The target is an elicitin, one of a family of small proteins secreted by oomycetes. The binding site is a largely nonpolar helical surface, bordered by proline-containing loops and a short stretch of strand.

Target sequence: MKSFAVVAAAACLVAKTFAYSTDPCPADEISKLIAIAVNPALPPCQEASGYTLVPPAGYPSQTQIELMCLTAECHTTISALQALNPSDCVTTFADVSLNVKNITDSFEPACKALGLGRR

The starting design is a helical minibinder of 81 residues: NLEAFKEFIEQFIPNIDFEEFLEFFENEVEENAGESHSEEAKKAVERIFDILREIFGDEDPEKEKKLEKAQKKVLKKLEKQ

Predicted structure:
Amino acid sequence: MKSFAVVAAAACLVAKTFAYSTDPCPADEISKLIAIAVNPALPPCQEASGYTLVPPAGYPSQTQIELMCLTAECHTTISALQALNPSDCVTTFADVSLNVKNITDSFEPACKALGLGRR
Amino acid sequence: NLEAFKEFIEQFIPNIDFEEFLEFFENEVEENAGESHSEEAKKAVERIFDILREIFGDEDPEKEKKLEKAQKKVLKKLEKQ
């Protein structure tokens, strides 16, 4: 019982300690965001959700996440960005900072947790 | 919002290796344009290259010429598919 509970707690702690880096992104990382800007799914995603991924406007709000989960073009856009393998680093624009890897890692799990996962 | 997008890219211009950026961007833009022949994809490519030419062309006219050549190359590949 104690050993099993310790193993379960350790698994949870490992997930929490995989916090994202606060190091600034090298300039090469923005090319991934620029490449996504040619994806025809991006404009419908931004329009439907109100979230601007390119240029980044910070992290999406809860309402924006919900709208993105309900928008097929947002799933397409985030999957394409995830396929570009964003680095674990912080991009800053207009005094807001965000980690793109955090967004692409978090999107589908957040949709599933809300009961809005892609099927 | 093209002006916000331009401002975002301009933050990184002093630190960008243009030749590395251009080669990476040429390789990735075809994949992210979706199915080749889409008019939306071609418009997106044209719009993005227009912005890049404005940004890098203000800095260096030779970069503007390289971007124009890269745009033609990408659009030609999209039309062939």
């Amino acid at each position: 019982m104690k050993s099993f509970a310790v193993v379960a707690a350790a698994a949870c702690l490992v997930a929490k300690t995989f916090a994202y880096s606060t190091d600034p992104c090298p300039a090469d990382e923005i090319s991934k965001l620029i490449a996504i800007a040619v994806n025809p799914a991006l404009p419908p995603c931004q329009e439907a959700s109100g979230y601007t991924l390119v240029p980044p406007a910070g992290y999406p709000s809860q309402t924006q996440i919900e709208l993105m989960c309900l928008t097929a073009e947002c799933h397409t856009t985030i999957s394409a960005l995830q396929a570009l393998n964003p680095s674990d680093c912080v991009t800053t624009f207009a005094d807001v900072s965000l980690n793109v890897k955090n967004i692409t890692d978090s999107f589908e799990p957040a949709c599933k947790a809300l009961g809005l996962g892609r099927r | 919002n093209l002006e916000a997008f331009k401002e975002f890219i301009e933050q990184f211009i002093p630190n960008i290796d243009f030749e590395e950026f251009l080669e990476f961007f040429e390789n990735e833009v075809e994949e992210n344009a979706g199915e080749s022949h889409s008019e939306e994809a071609k418009k997106a490519v044209e719009r993005i290259f227009d912005i890049l030419r404005e940004i890098f062309g203000d800095e260096d006219p030779e970069k503007e010429k390289k971007l124009e050549k890269a745009q033609k190359k990408v659009l030609k590949k999209l039309e062939k598919q």

Its first helix lies against target Ile30, Ile34, Pro55 and Phe93, its second runs along target Ser31 to Val38, and its third meets target Ala37 and Val38. Each candidate is compared with the parent sequence, the best design up to that point. All structures, and every gain, loss or lack of change, are computed rather than measured.

The first candidate combines Phe8→Tyr, Phe24→Tyr and Glu40→Leu, and its predicted affinity is lower. In the parent, binder Phe8 nestles among target Ile30, Leu33, Pro55, Pro56, Thr91 and Phe93, while binder Phe24 meets target Ser31 and Lys32, and binder Glu40 grazes target Pro40. Burying a hydroxyl at position 8 may be costly, but the candidate cannot be placed reliably and the mutations are not separable.

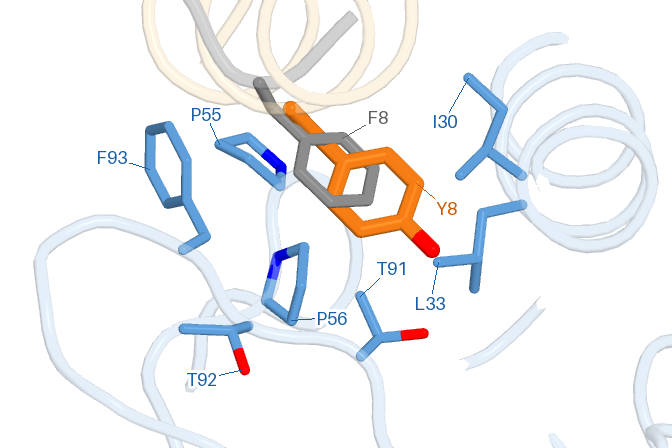
Phe8→Tyr overlaid on the parent's pose, with the old side chain gray, the new one orange, and target residues including Ile30, Pro55 and Phe93 blue. Each close-up shows one of several predicted models, with close polar atoms joined by dashes; the description keeps to bonds found in a majority of the models.

With Glu20→Leu, Phe24→Tyr and Glu28→Arg, all in the second helix, computed binding goes down. Replacing binder Glu20 removes a negative charge near target Asp28, which might be expected to help. However, the side chains lying against target Ser31, Lys32 and Leu84 also change, and no dependable structure shows which matters.

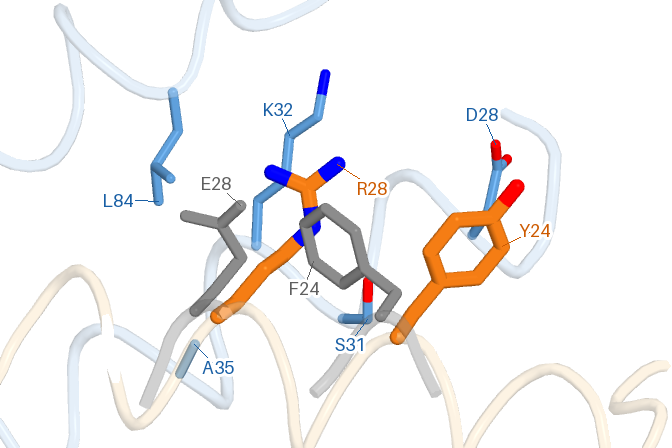
Phe24→Tyr and Glu28→Arg beside target Ser31, Lys32 and Leu84.

Ala4→Val, Glu28→Lys and Ile48→Ala together lower predicted affinity. In the parent, Ala4 skims target Pro55 and Phe93, binder Glu28 touches target Leu84, and binder Ile48 covers target Ala37 and Val38. Alanine would plausibly give up much of that cover, although the new arrangement is uncertain.

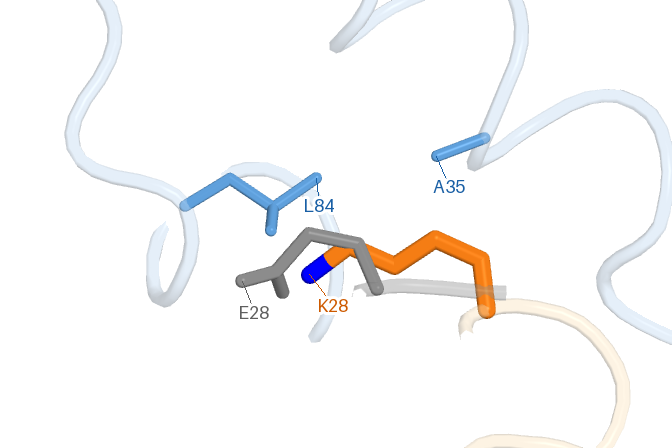
Glu28→Lys near target Ala35 and Leu84.

For Phe24→Arg, Phe25→Tyr and Leu52→Val, computed binding goes down. Binder Phe25 rests on target Ile34 and Ala35, whereas binder Leu52 has no consistent partner on the target. Making both ring positions more polar may suit this surface poorly, but no trustworthy pose confirms it.

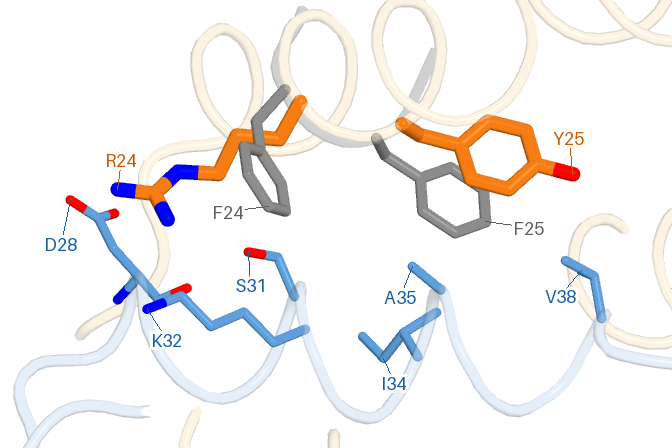
Phe25→Tyr and Phe24→Arg overlaid on the parent's pose, with target Ser31, Lys32, Ile34 and Ala35.

The single mutation Phe12→Ala gives lower predicted affinity. The parent's ring, in the first helix, lies on target Ala27 and Ile30. A methyl group probably cannot span the same distance, and the candidate has no well-defined position on the target.

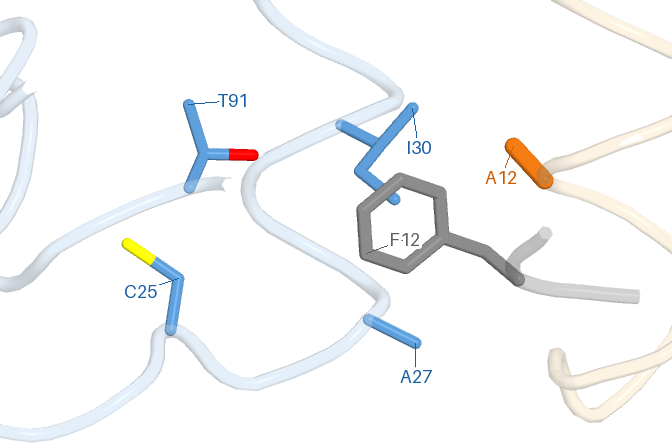
Phe12→Ala beside target Ala27 and Ile30.

When Asn32→Phe is introduced in the second helix, computed binding goes down. The asparagine only brushes the target, around Ala35, Val38, Asn39 and Leu84. A rigid ring may be too bulky for this gap, though the complex is too uncertain to show a clash.

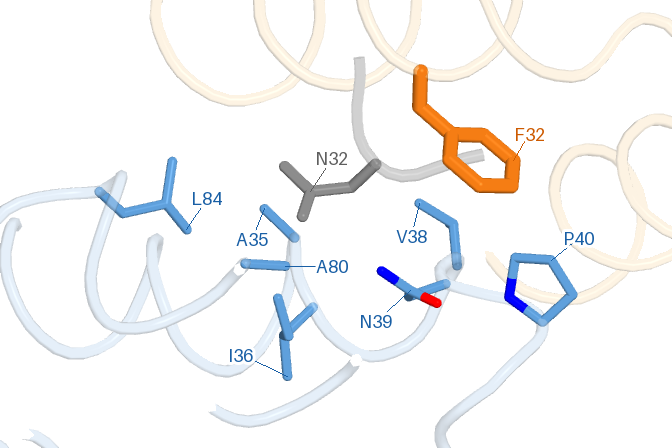
Asn32→Phe among target Ala35, Val38, Asn39 and Leu84.

Predicted affinity is lower with Phe12→Ile. Isoleucine keeps the position facing target Ala27 and Ile30 hydrophobic, yet yields no reliable pose. Taken with the alanine result, this suggests that the reach or flat face of an aromatic ring matters here.

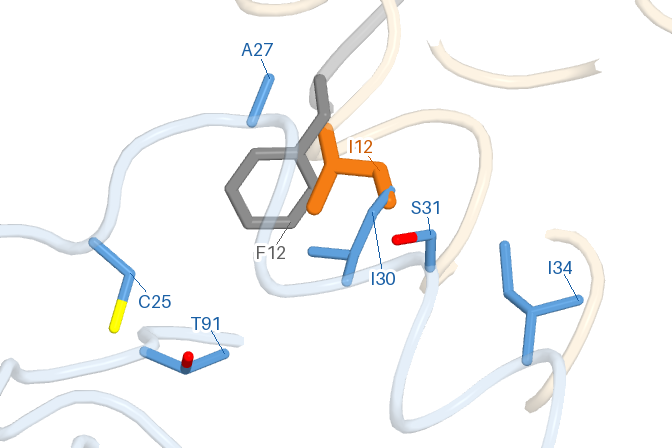
Phe12→Ile overlaid on the parent's pose, near target Ala27, Ile30 and Thr91.

With Ala41→Leu, in the third helix, computed binding goes up. The alanine scarcely reaches target Val38, whereas the leucine lies against target Pro40, whose nonpolar ring is a plausible partner for a longer aliphatic chain. Elsewhere, binder Phe25 gains contact with target Val38, and binder Phe5 draws away from target Ile34 and Pro55. This candidate replaces the starting design as the parent sequence.

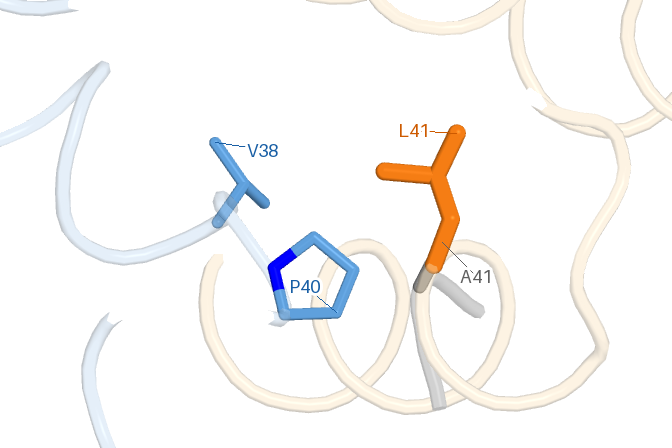
Ala41→Leu beside target Val38 and Pro40.

The combination of Phe12→Tyr, Asn32→Met and Ala44→Arg gives much higher predicted affinity. Binder Tyr12 keeps the ring against target Ala27 and Ile30 and adds a hydrogen bond to the backbone of target Thr92. Binder Met32 settles against target Val38 and Asn39, where the parent's asparagine makes no lasting contact. Binder Arg44 retains contact with target Val38, extends to target Pro40 and Pro43, and hydrogen-bonds to the backbone of target Ala37. Binder Phe24 also reaches target Leu84.

Backbone groups offer polar partners even on a greasy surface, and tyrosine and arginine can use them while also covering nonpolar atoms. That may explain the gain, although no mutation can be credited alone. All three join Leu41 in the parent sequence.

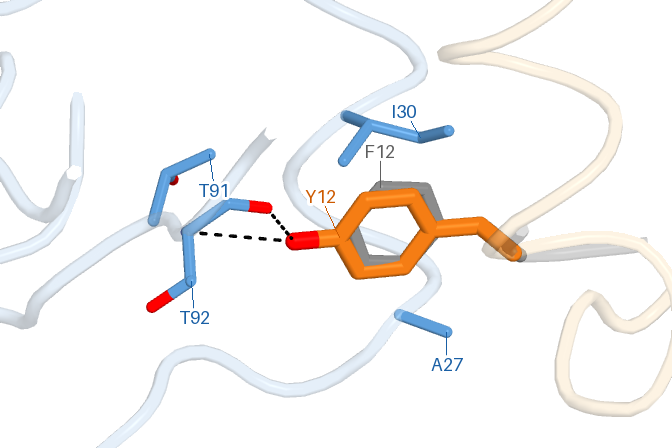
Phe12→Tyr with target Ala27, Ile30, Thr91 and Thr92.

Under Ala4→Phe, Phe8→Met and Glu28→Ile, computed binding goes down sharply. Position 4 still meets target Pro55, and binder Ile28 touches target Ala35 as well as Leu84. Binder Met8 keeps most of the ring's neighbours but loses target Thr91, and may fill the hollow less well. Among other shifts, the backbone hydrogen bond from binder Asp17 to target Asp28 disappears, so the cause may not be local.

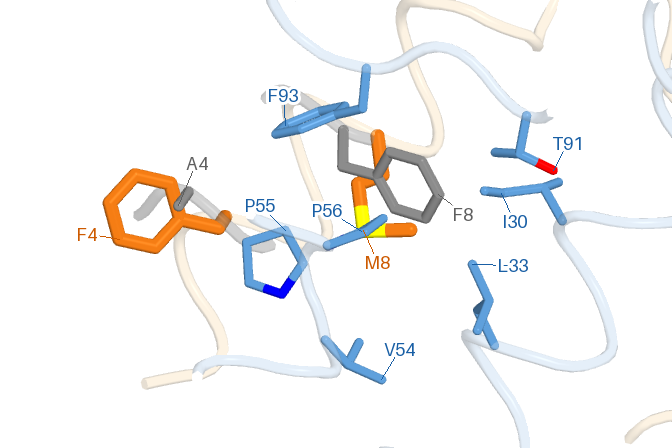
Phe8→Met and Ala4→Phe near target Ile30, Pro55, Thr91 and Phe93.

Phe24→Trp lowers predicted affinity. The larger ring stays on target Ser31 and Lys32 but exchanges target Leu84 for Ala35. Binder Phe8, Ile16 and Asp17 lose their respective contacts with target Thr91, Ile30 and Asp28, suggesting that the added bulk shifts the binder on its site.

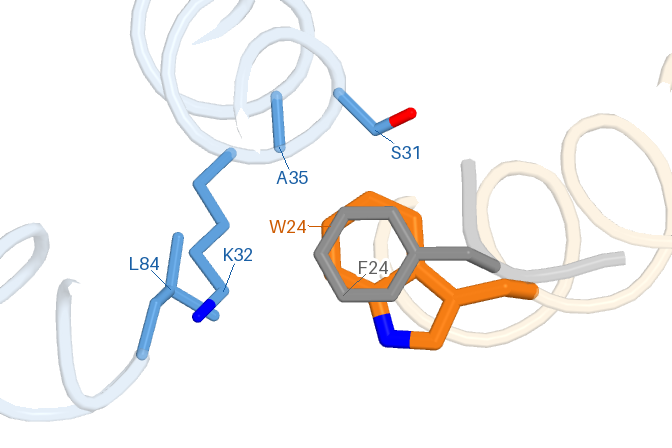
Phe24→Trp with target Ser31, Lys32, Ala35 and Leu84.

Computed binding goes down with Met32→Trp. Tryptophan retains target Val38 and Asn39 and adds target Ala35 and Ile36, while binder Phe24 parts from target Leu84. As phenylalanine is also unfavorable here, this position appears to accommodate a flexible chain more easily than a ring.

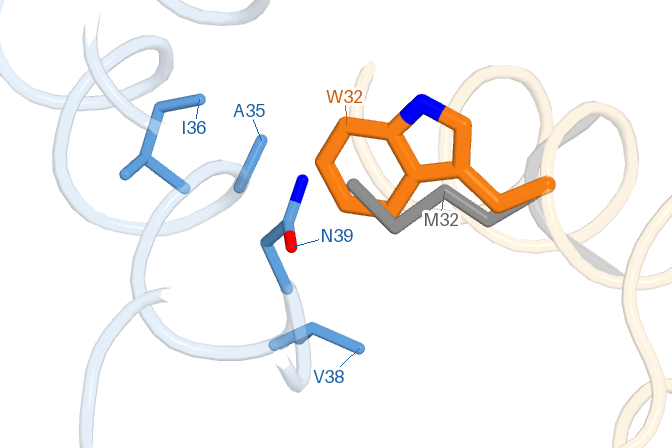
Met32→Trp beside target Ala35, Ile36, Val38 and Asn39.

Ile48→Val leaves predicted affinity essentially unchanged. The shorter branched side chain still covers target Ala37 and Val38, which seems sufficient even though binder Arg44 loses touch with target Pro40. The parent sequence keeps its isoleucine.

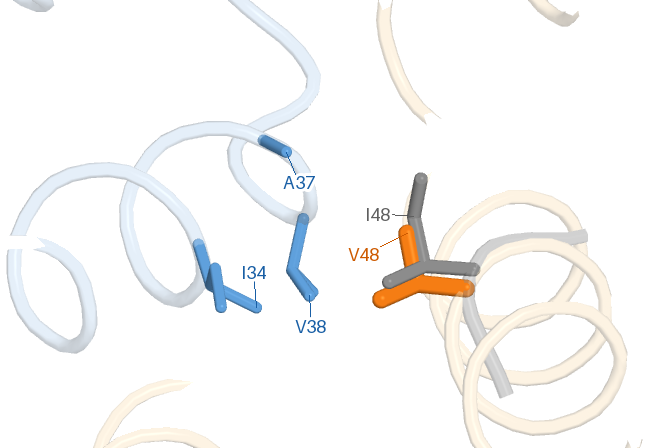
Ile48→Val near target Ile34, Ala37 and Val38.

With Phe21→Leu, in the second helix, predicted affinity is much lower. Leucine meets target Ser31 and Ile34 just as phenylalanine does, but binder Tyr12 loses target Ala27, and binder Ile16 loses both target Ala27 and Ile30. The ring may therefore help to hold the neighbouring helix end and loop against the target.

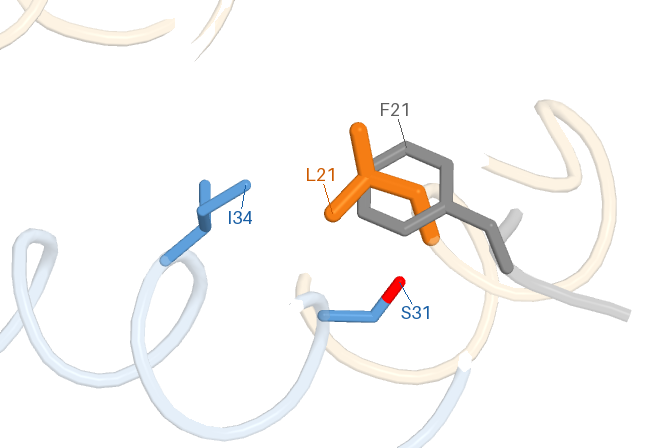
Phe21→Leu against target Ser31 and Ile34.

Phe21→His sends computed binding far down. Histidine preserves the contacts with target Ser31 and Ile34 and even hydrogen-bonds to the serine, so the local contacts do not explain the loss. One possibility is that the bond fails to repay the cost of removing water from a smaller, polar ring.

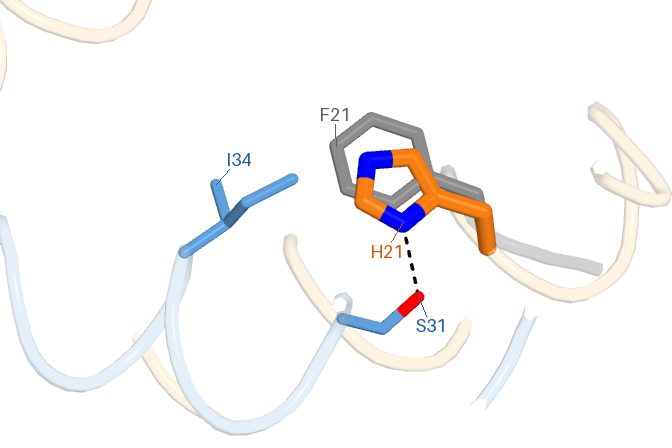
Phe21→His against target Ser31 and Ile34.

The candidate bearing Glu7→Asp, Leu41→Val and Arg44→Phe has much lower predicted affinity. The first two mutations shorten side chains that reach target Phe93 and Pro40, and phenylalanine cannot reproduce arginine's hydrogen bond to target Ala37. Any of these could contribute, and no credible bound arrangement distinguishes them.

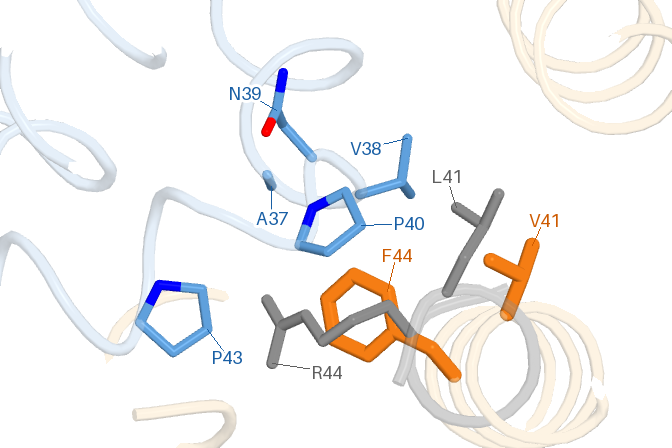
Arg44→Phe and Leu41→Val near target Ala37, Val38, Pro40 and Pro43.

For Phe21→Tyr, Phe24→Trp and Val45→Met, computed binding goes down steeply. Both parent rings flank target Ser31, while binder Val45 lies just within reach of target Val38. Enlarging all three may crowd the interface, and the tryptophan is unfavorable on its own, but the candidate's placement remains unresolved.

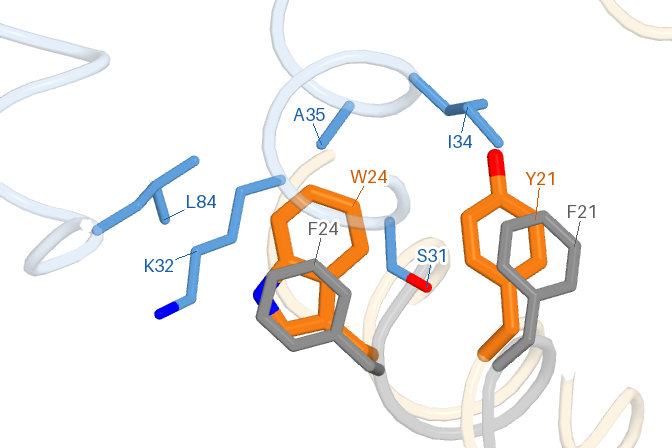
Phe24→Trp and Phe21→Tyr overlaid on the parent's pose, with target Ser31, Lys32, Ile34 and Leu84.

The best design overall carries Phe12→Tyr, Asn32→Met, Ala41→Leu and Ala44→Arg. Its predicted affinity is much higher than that of the starting design, and its interface is modelled with confidence.

Final sequence: NLEAFKEFIEQYIPNIDFEEFLEFFENEVEEMAGESHSEELKKRVERIFDILREIFGDEDPEKEKKLEKAQKKVLKKLEKQ

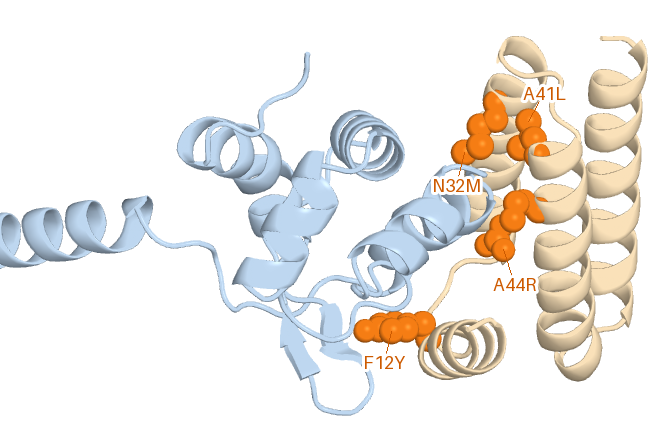
The whole final complex, with the target pale blue, the binder pale orange and the side chains that differ from the start shown as orange spheres.

Against this elicitin, the predictions favor an aromatic centre: binder Phe21 on target Ser31 and Ile34, binder Phe24 and Phe25 alongside it, and binder Phe8 between target Ile30, Pro55 and Phe93. The evidence is strongest at position 21, whereas positions 8 and 25 are altered only in combinations. Position 12 appears to need a ring over target Ala27 and Ile30. Aliphatic side chains suit the other end of the site, with leucine at position 41 reaching target Pro40, and isoleucine or valine at position 48 covering target Ala37 and Val38. Binder Tyr12, Met32 and Arg44 are favored as a group, extending the packing and adding hydrogen bonds to the target backbone at Thr92 and Ala37.

The predictions argue against removing the ring at position 12, putting leucine or histidine at position 21, enlarging position 24 to tryptophan, or placing an aromatic residue at position 32. An extra contact or hydrogen bond is not enough in itself, and additions appear most useful when they leave the aromatic centre seated on the target.